The target was the CheY-P-specific phosphatase CheC from Lentibacillus cibarius.

Target sequence: MKRNNDLSEAQIDVLREVMNVGAGNAATSMSRLIDKKVEMQIPSVNMLPFEQVMDLFGGPDAPVAGMMVTVSGEVGGQVFFILNLDDAQTFLRKMTDQPFLRLQTGRMDELTQSALEEAGNMIICAYVAALSDFTGLSIRPSIPSVTIDMAGAMLSHGLIEVSPHTDFAIIMDTEISTSDVTNGMNGHFLFLPNPGSFNEFIKSVGMTCNG

Starting minibinder: MPSEAIEAALAIIRRFLELASSHPGNPDKIFYKFLRELFGVAKEMSREEFREIIRLFIRAWREVKRRARERERER

Predicted starting complex, target first:
Amino acid sequence: MKRNNDLSEAQIDVLREVMNVGAGNAATSMSRLIDKKVEMQIPSVNMLPFEQVMDLFGGPDAPVAGMMVTVSGEVGGQVFFILNLDDAQTFLRKMTDQPFLRLQTGRMDELTQSALEEAGNMIICAYVAALSDFTGLSIRPSIPSVTIDMAGAMLSHGLIEVSPHTDFAIIMDTEISTSDVTNGMNGHFLFLPNPGSFNEFIKSVGMTCNG
Amino acid sequence: MPSEAIEAALAIIRRFLELASSHPGNPDKIFYKFLRELFGVAKEMSREEFREIIRLFIRAWREVKRRARERERER
Repeated sequence: MKRNNDLSEAQIDVLREVMNVGAGNAATSMSRLIDKKVEMQIPSVNMLPFEQVMDLFGGPDAPVAGMMVTVSGEVGGQVFFILNLDDAQTFLRKMTDQPFLRLQTGRMDELTQSALEEAGNMIICAYVAALSDFTGLSIRPSIPSVTIDMAGAMLSHGLIEVSPHTDFAIIMDTEISTSDVTNGMNGHFLFLPNPGSFNEFIKSVGMTCNG
Repeated sequence: MPSEAIEAALAIIRRFLELASSHPGNPDKIFYKFLRELFGVAKEMSREEFREIIRLFIRAWREVKRRARERERER
């Protein structure tokens, strides 16, 4: 049986605004790290089966770099900032001023790991802080976990945490990009809320915005 | 020494490889079916153990696709 959408168009619009605020603050932090203008695409909210989540970045074997934070408090879930491997390499070269830095799947050297951890802390904490401020909810981030892996391996970790008893996840995705043609980058902010706290989140956001 | 959960996950991957060999034209269709089975045992292993299982499974899927492409060229 097809599940009825629990979200009205008005609720989806509110969620987009919440995501715009969070992703906008995160994009500003990213822009400062790489000294480039960062633009946002229109956010999406979807309920996807796990196999479709695995395809978000060109398939489960696509090489990516990711920064992941567990959020807790009045809303729980996982927040990711994900770049394909080539774009992550470009990002790190700009951030660290090391034009010959190379990334590959597997183990990271200490400098690469430290740079990704610092970027994740600045970018994702800006996202979470903006969400918390905008919604009025207490939302606290963990220390970022960073990895360079296949997209399916990285995302499977977050999917297990948010949907241990189902094969669907709620995906709030905001794509960000730079406009630099020769050194352009695309990244994704994903918020995977815990289903248990998501209903209260929607209710709280609707009350705040509806006035 | 692998846990029971790891052995179950490896058994799932072996069954994927056997079925993919029997039906060489559709490894993508069965990949997602078996991926869902792997999620079913994920709770019984650590996050890092499960990540390694998923890496192994994705590599197996890539190899099945590679072999299927080689068989197409030999015909």

However plausible they seem, the structures and binding effects described here were all computed, not measured.

The first step made the substitution R55Y in the binder's third helix, where the arginine formed a salt bridge with target D149 and lay against target M150. The model indicated essentially unaltered binding. The tyrosine hydrogen-bonded to D149 and touched target M150 and A153, while binder L35 and R51 lost their contacts. A neutral hydrogen-bond donor could apparently stand in for the charge here, though with no net gain. The starting design remained the baseline, the design on which the next step was built.

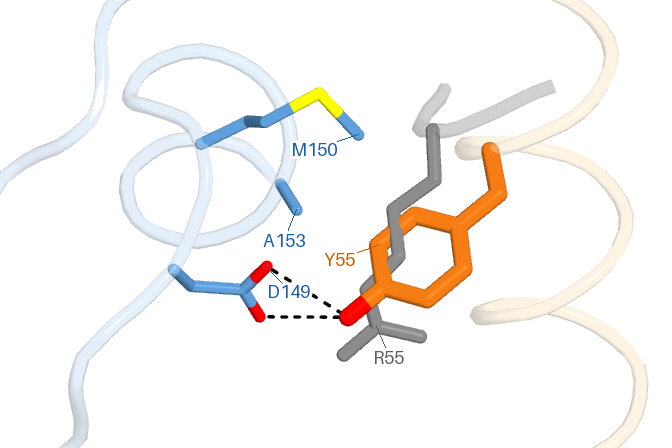
R55Y beside target D149, M150 and A153, with the old side chain in gray, the new one in orange and target residues in blue. Here and below, any dashes link polar atoms that lie close in one sampled model; the text goes by what most predictions agree on, which may be fewer bonds.

The next step paired R51M with I54V, at two third-helix positions that both rested on target A153. With these in place, the binder was predicted to bind better. M51 reached across target A153, S156 and H157, whereas V54 only grazed target G152, A153 and S156. A flexible, uncharged methionine may have suited this helical surface better than arginine, although its effect could not be separated from that of the smaller valine. Both substitutions entered the baseline.

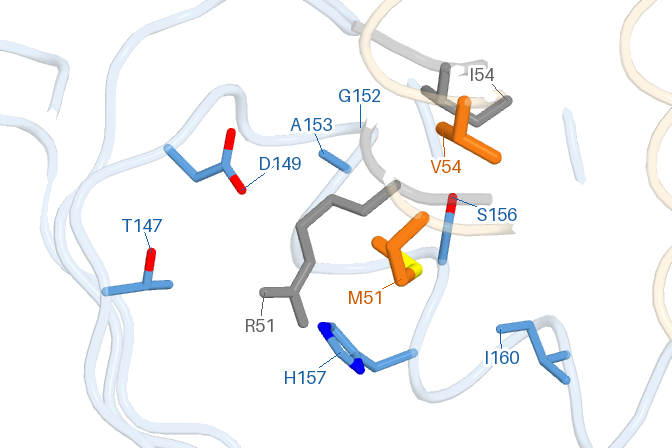
R51M and I54V, with target residues including G152, A153, S156 and H157.

In the binder's second helix, F31W enlarged an aromatic ring that sat against target P60. Predicted binding was worse than that of the baseline. The tryptophan kept P60 and added target M54, but binder Y32 lost its hydrogen bond to target D55, binder L35 lost M54, and binder R36 no longer packed against target D167. The larger ring may have gained its contact at its neighbors' expense, and F31 was retained.

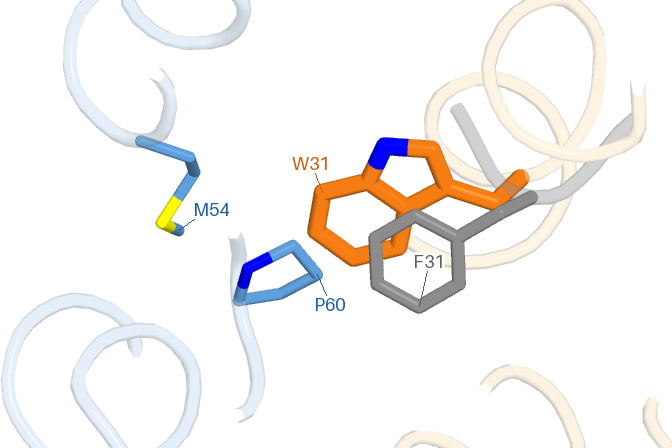
F31W with target M54 and P60.

F31L then replaced the same ring, still resting on target P60, with a branched aliphatic side chain. This variant was computed as likely to bind far more loosely than the baseline. It could not be placed reliably on the target, so there were no new contacts to interpret. Aromatic faces often stack well on proline, and leucine may have been unable to supply that interaction. The substitution was dropped.

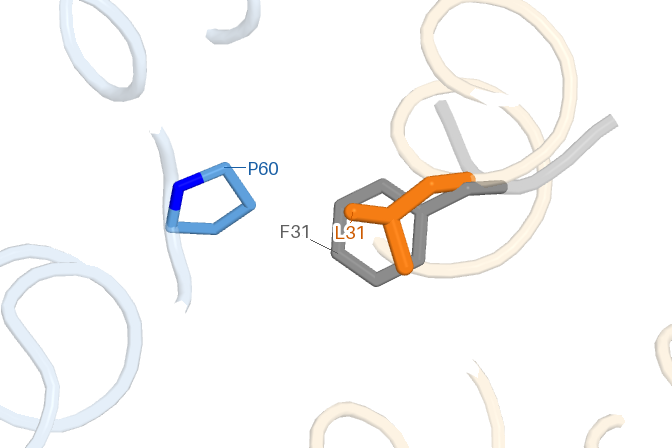
F31L with target P60.

Farther along the second helix came F39L, where the phenylalanine touched target F50, S156, L159, I160 and S163. The model returned improved binding. Leucine kept S156 and L159 and picked up target P164, even as binder Y32, L35 and R36 each gave up an interaction. The contacts alone did not explain the gain, though a less bulky side chain might have let the helix settle more comfortably. L39 was carried forward.

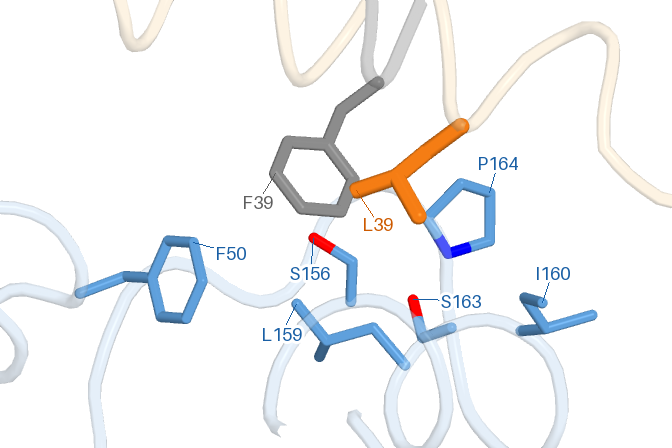
F39L among target F50, S156, L159, I160, S163 and P164.

The following step combined R36N and F50V. Binder R36 had formed salt bridges with target E51 and D167, and the binder's own F50, in the third helix, had leaned on target I160. With both changes, the binder was expected to bind less well. N36 touched target F50 and D167 without either salt bridge, V50 still met I160, and binder R47 lost its bridge to target E161. Lost charge pairing was a reasonable explanation, but the smaller side chain at position 50 could also have mattered. Neither change was kept.

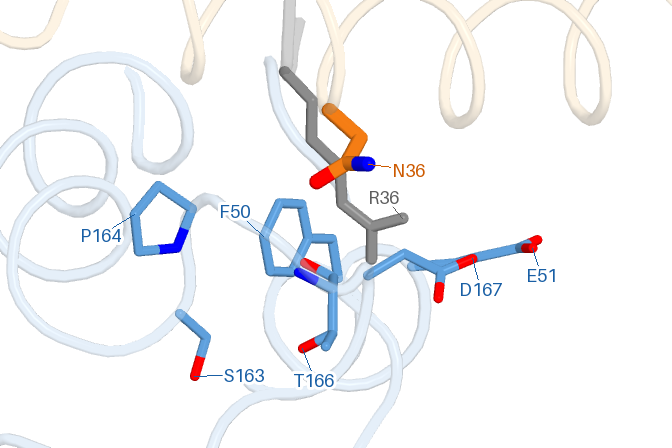
R36N, with target residues including F50, E51, T166 and D167.

Y32T shortened a second-helix residue that lay against target E51 and M54 and hydrogen-bonded to the E51 backbone. Modelled binding afterward was on par with that of the baseline. Threonine retained only the packing against E51, which suggested that the tyrosine's ring and hydrogen bond brought little net benefit. The baseline kept Y32.

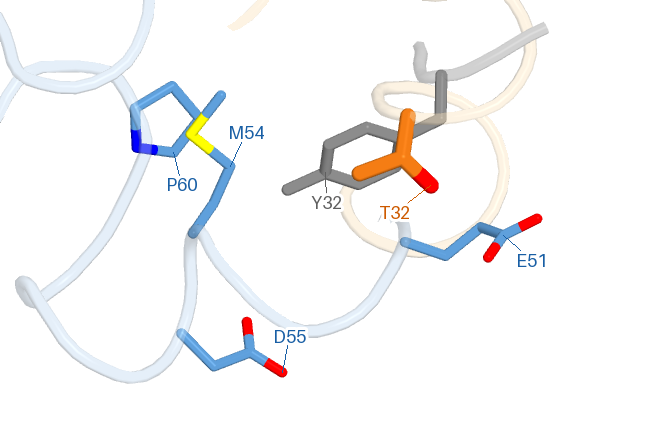
Y32T near target E51, M54, D55 and P60.

M51L and W61Y were made together in the third helix. The methionine had touched target A153 and H157, and the tryptophan had covered target P60 and D61. The prediction pointed to a looser binder than the baseline. L51 held only H157, Y61 held only P60, and binder L39 lost target S156. Thinner packing at both sites probably contributed, in proportions this step could not reveal, and the pair was set aside.

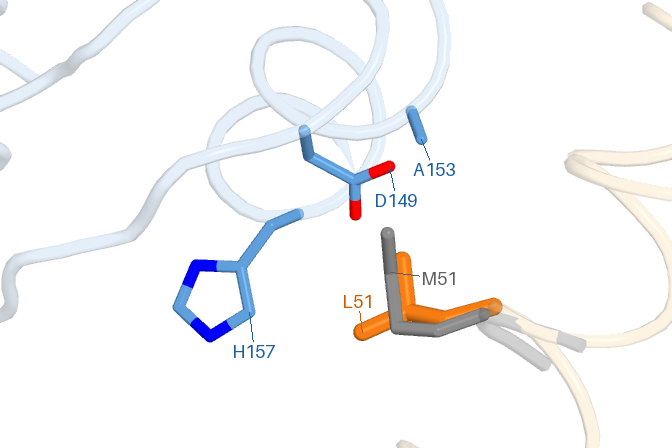
M51L with target D149, A153 and H157.

Next, L35F and I58F put a phenylalanine into each of the two contacting helices. Binder L35 had only brushed target F50, M54 and S156, while binder I58 was nestled among target P60, D61, M150, G152 and A153. The model indicated severely impaired binding and gave no dependable bound arrangement. A rigid ring may have overfilled the space around position 58, though crowding at 35 was also possible. The baseline stood.

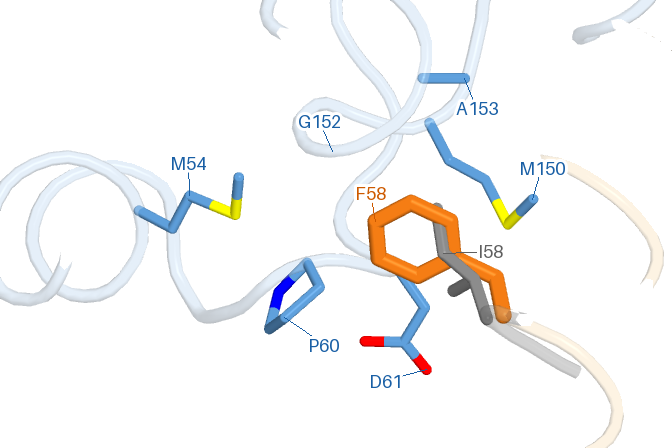
I58F, overlaid on the earlier design's pose, with target M54, P60, D61, M150, G152 and A153.

R47Y and R55A replaced two third-helix arginines. R47 had touched target H157 and paired with target E161, and R55 had touched target M150 and paired with target D149. With these substitutions, the binder was predicted to bind far worse. Y47 hydrogen-bonded to H157 and lay against it and target I160, while A55 scarcely reached M150. The new contacts apparently could not make up for removing two salt bridges at once, and both arginines stayed.

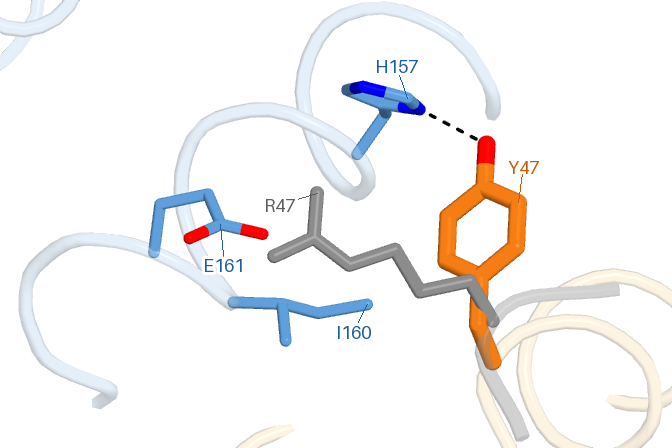
R47Y with target H157, I160 and E161.

Another step joined F31V to R55Y, changing the binder's ring on target P60 and its arginine beside target D149 and M150. Computed binding fell far below that of the baseline, and the binder's placement was too uncertain to read contacts from. Because R55Y alone had been tolerated in the starting design and F31L had not been tolerated later, losing the aromatic ring at 31 was the likelier cause. The variant was discarded.

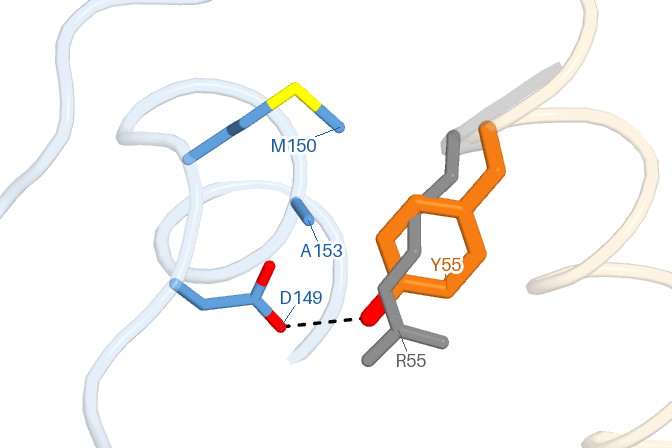
R55Y with target D149, M150 and A153.

L35V and V54A each trimmed a hydrophobic side chain. Binder L35 had made glancing contact with target F50, M54 and S156, and binder V54 by now sat against target A153 and S156. The result was expected to be much looser than the baseline, and no trustworthy complex emerged. These residues may have supported the packing between the binder's own helices as well as the interface, but the target contacts could not establish that. Neither substitution was adopted.

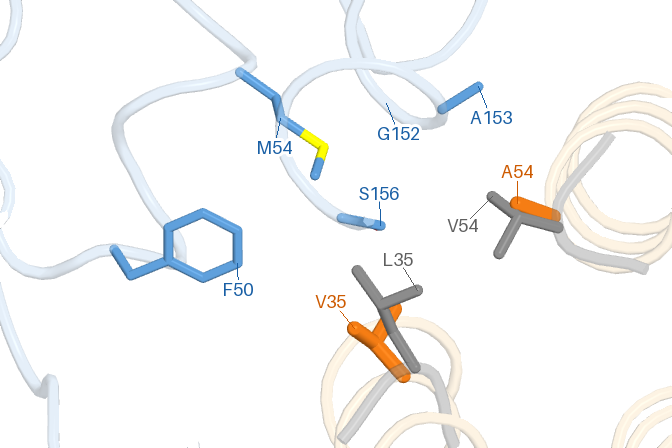
L35V and V54A with target F50, M54, G152, A153 and S156.

L39K was then tried with K43Y. Binder L39 had touched target S156, L159 and P164, and K43, in the adjoining binder loop, had touched target I160. The model reported little change in binding. K39 lay along I160 and hydrogen-bonded to the backbone of target S163, while Y43 found no lasting partner. Elsewhere, binder F50 gained target H157 as binder M51 lost it, and binder R47 lost its salt bridge. Gains and losses seemed to cancel, and the baseline was unchanged.

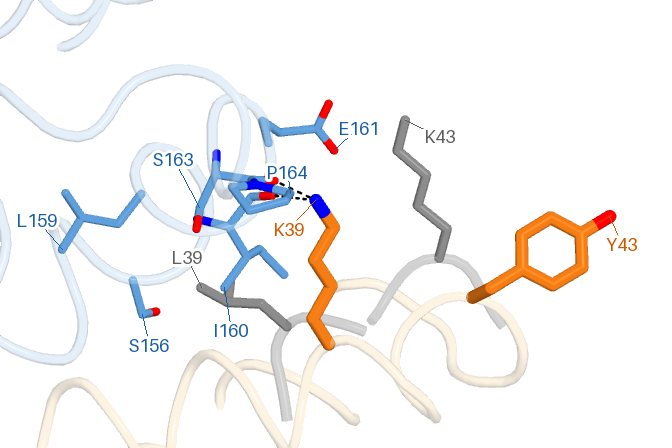
L39K and K43Y with target S156, L159, I160, E161, S163 and P164.

F31W and Y32M altered neighbors in the second helix. F31 had rested on target P60, and Y32 had contacted target E51 and M54, with a hydrogen bond to the E51 backbone. With the pair in place, the binder was predicted to bind far better. W31 spanned target P60 and G152, and M32 reached target F50, E51, M54 and L155, a largely hydrophobic patch. Binder W61 also gained target G59, although binder D28 came close to the like-charged target D55.

Since F31W alone had been unfavorable, its effect seemed to depend on its surroundings. A flexible methionine may have filled the patch while leaving room for tryptophan, but Y32M was never tested alone, and the baseline had also acquired L39 in the meantime. Both substitutions were carried forward.

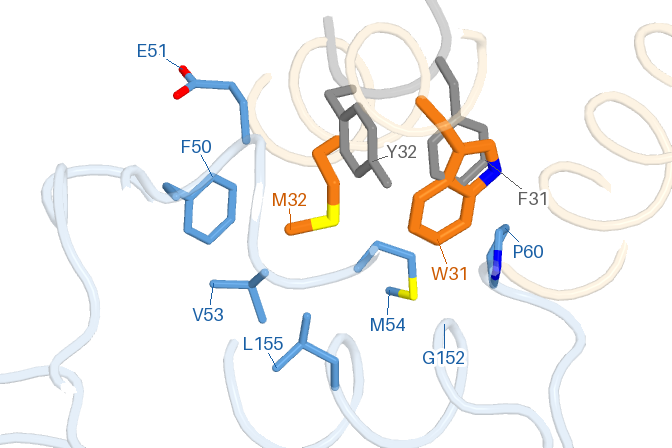
F31W and Y32M with target F50, E51, V53, M54, P60, G152 and L155.

The step after that combined M32F and K33R. Binder M32 had occupied the patch formed by target F50, E51, M54 and L155, and binder K33 had touched E51. Predicted binding was much worse than that of the baseline. F32 kept only E51, R33 made no persistent contact, and binder W31 lost target G152. Like tyrosine before it, phenylalanine seemed unable to reach as much of the patch as methionine, although K33R might have shared the blame. The pair was rejected.

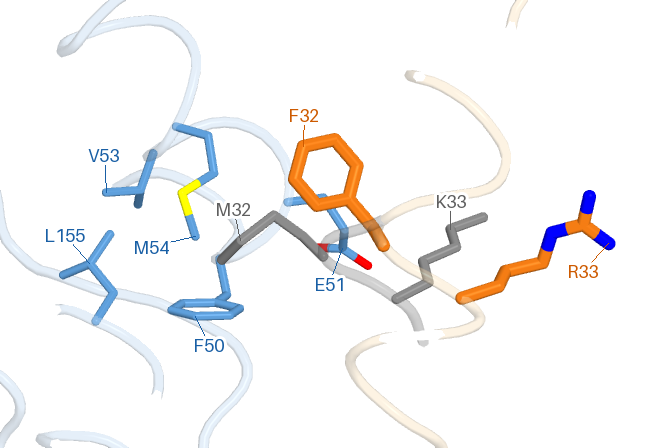
M32F and K33R with target F50, E51, V53, M54 and L155.

G40K was paired with W61Y. The glycine, in the binder's second helix, had no stable contact, whereas the tryptophan lay over target G59, P60 and D61. The calculation put this binder about level with the baseline. K40 just reached target P164, Y61 kept P60 and D61, and binder K65 gained a salt bridge to target D61. Tyrosine thus appeared serviceable in this setting, perhaps helped by the new charge pair, but neither substitution was taken up.

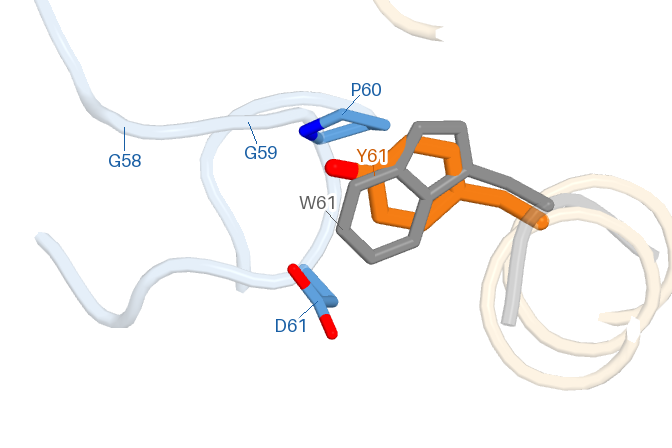
W61Y with target G58, G59, P60 and D61.

G40K was also combined with R36K. Binder G40 again had no steady partner, while binder R36 touched target F50, hydrogen-bonded to the backbone of target T166 and formed a salt bridge with target D167. The model showed binding roughly unaltered. K36 reproduced all of those interactions, and K40 rested on target P164. A long, positively charged side chain of either kind seemed to serve at 36, and the baseline was left as it was.

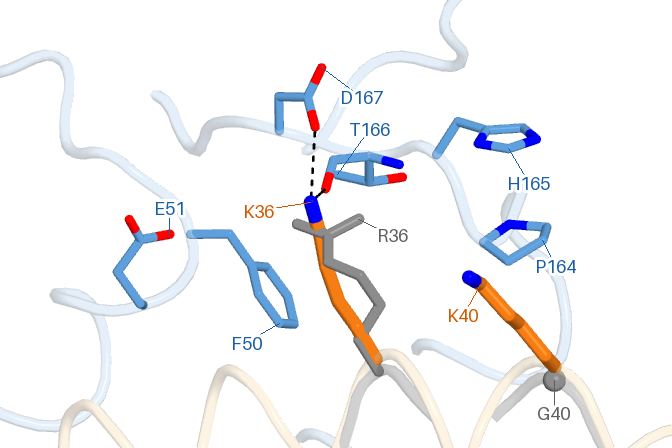
R36K and G40K with target F50, E51, P164, H165, T166 and D167.

The best design overall therefore carried F31W, Y32M, F39L, R51M and I54V. Its interface was modelled with confidence, and its predicted binding was far better than that of the starting design.

Final sequence: MPSEAIEAALAIIRRFLELASSHPGNPDKIWMKFLRELLGVAKEMSREEFMEIVRLFIRAWREVKRRARERERER

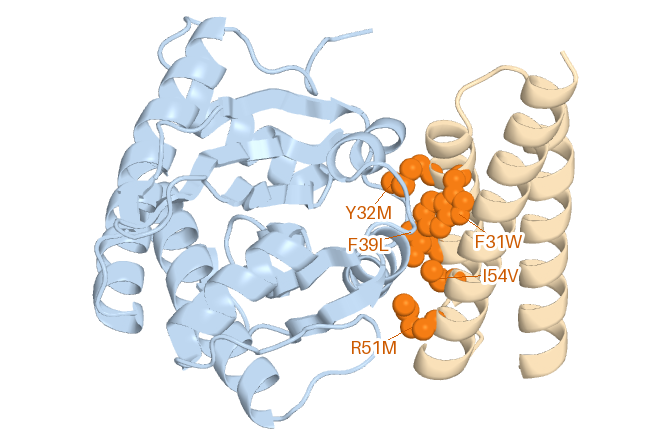
The whole final complex, with the target in pale blue, the binder in pale orange and the side chains that differ from the start as orange spheres.

For this target, the predictions favored closely fitted hydrophobic side chains on two binder helices. Around target P60, they favored aromatic rings at binder positions 31 and 61, with isoleucine at 58. Tryptophan at 31 paid off in the company of methionine at 32, which reached target F50, M54 and L155. Along the target helix from A153 to I160, the preferred binder set was methionine at 51 with valine at 54, phenylalanine at 50, and leucine rather than phenylalanine at 39.

Around that core, the predictions favored positive side chains facing the target's acids: binder 36 toward D167, 47 toward E161 and 55 toward D149, with the unvaried R62 pairing with target D61. Lysine at 36 and tyrosine at 55 appeared to be tolerated. The clearest thing to avoid was a smaller aliphatic residue at binder position 31. Paired substitutions also argued against replacing the arginines at 47 and 55 together, shortening 36 and 50, enlarging 35 and 58, trimming 35 and 54, or exchanging the flexible methionine at 32 for a rigid ring.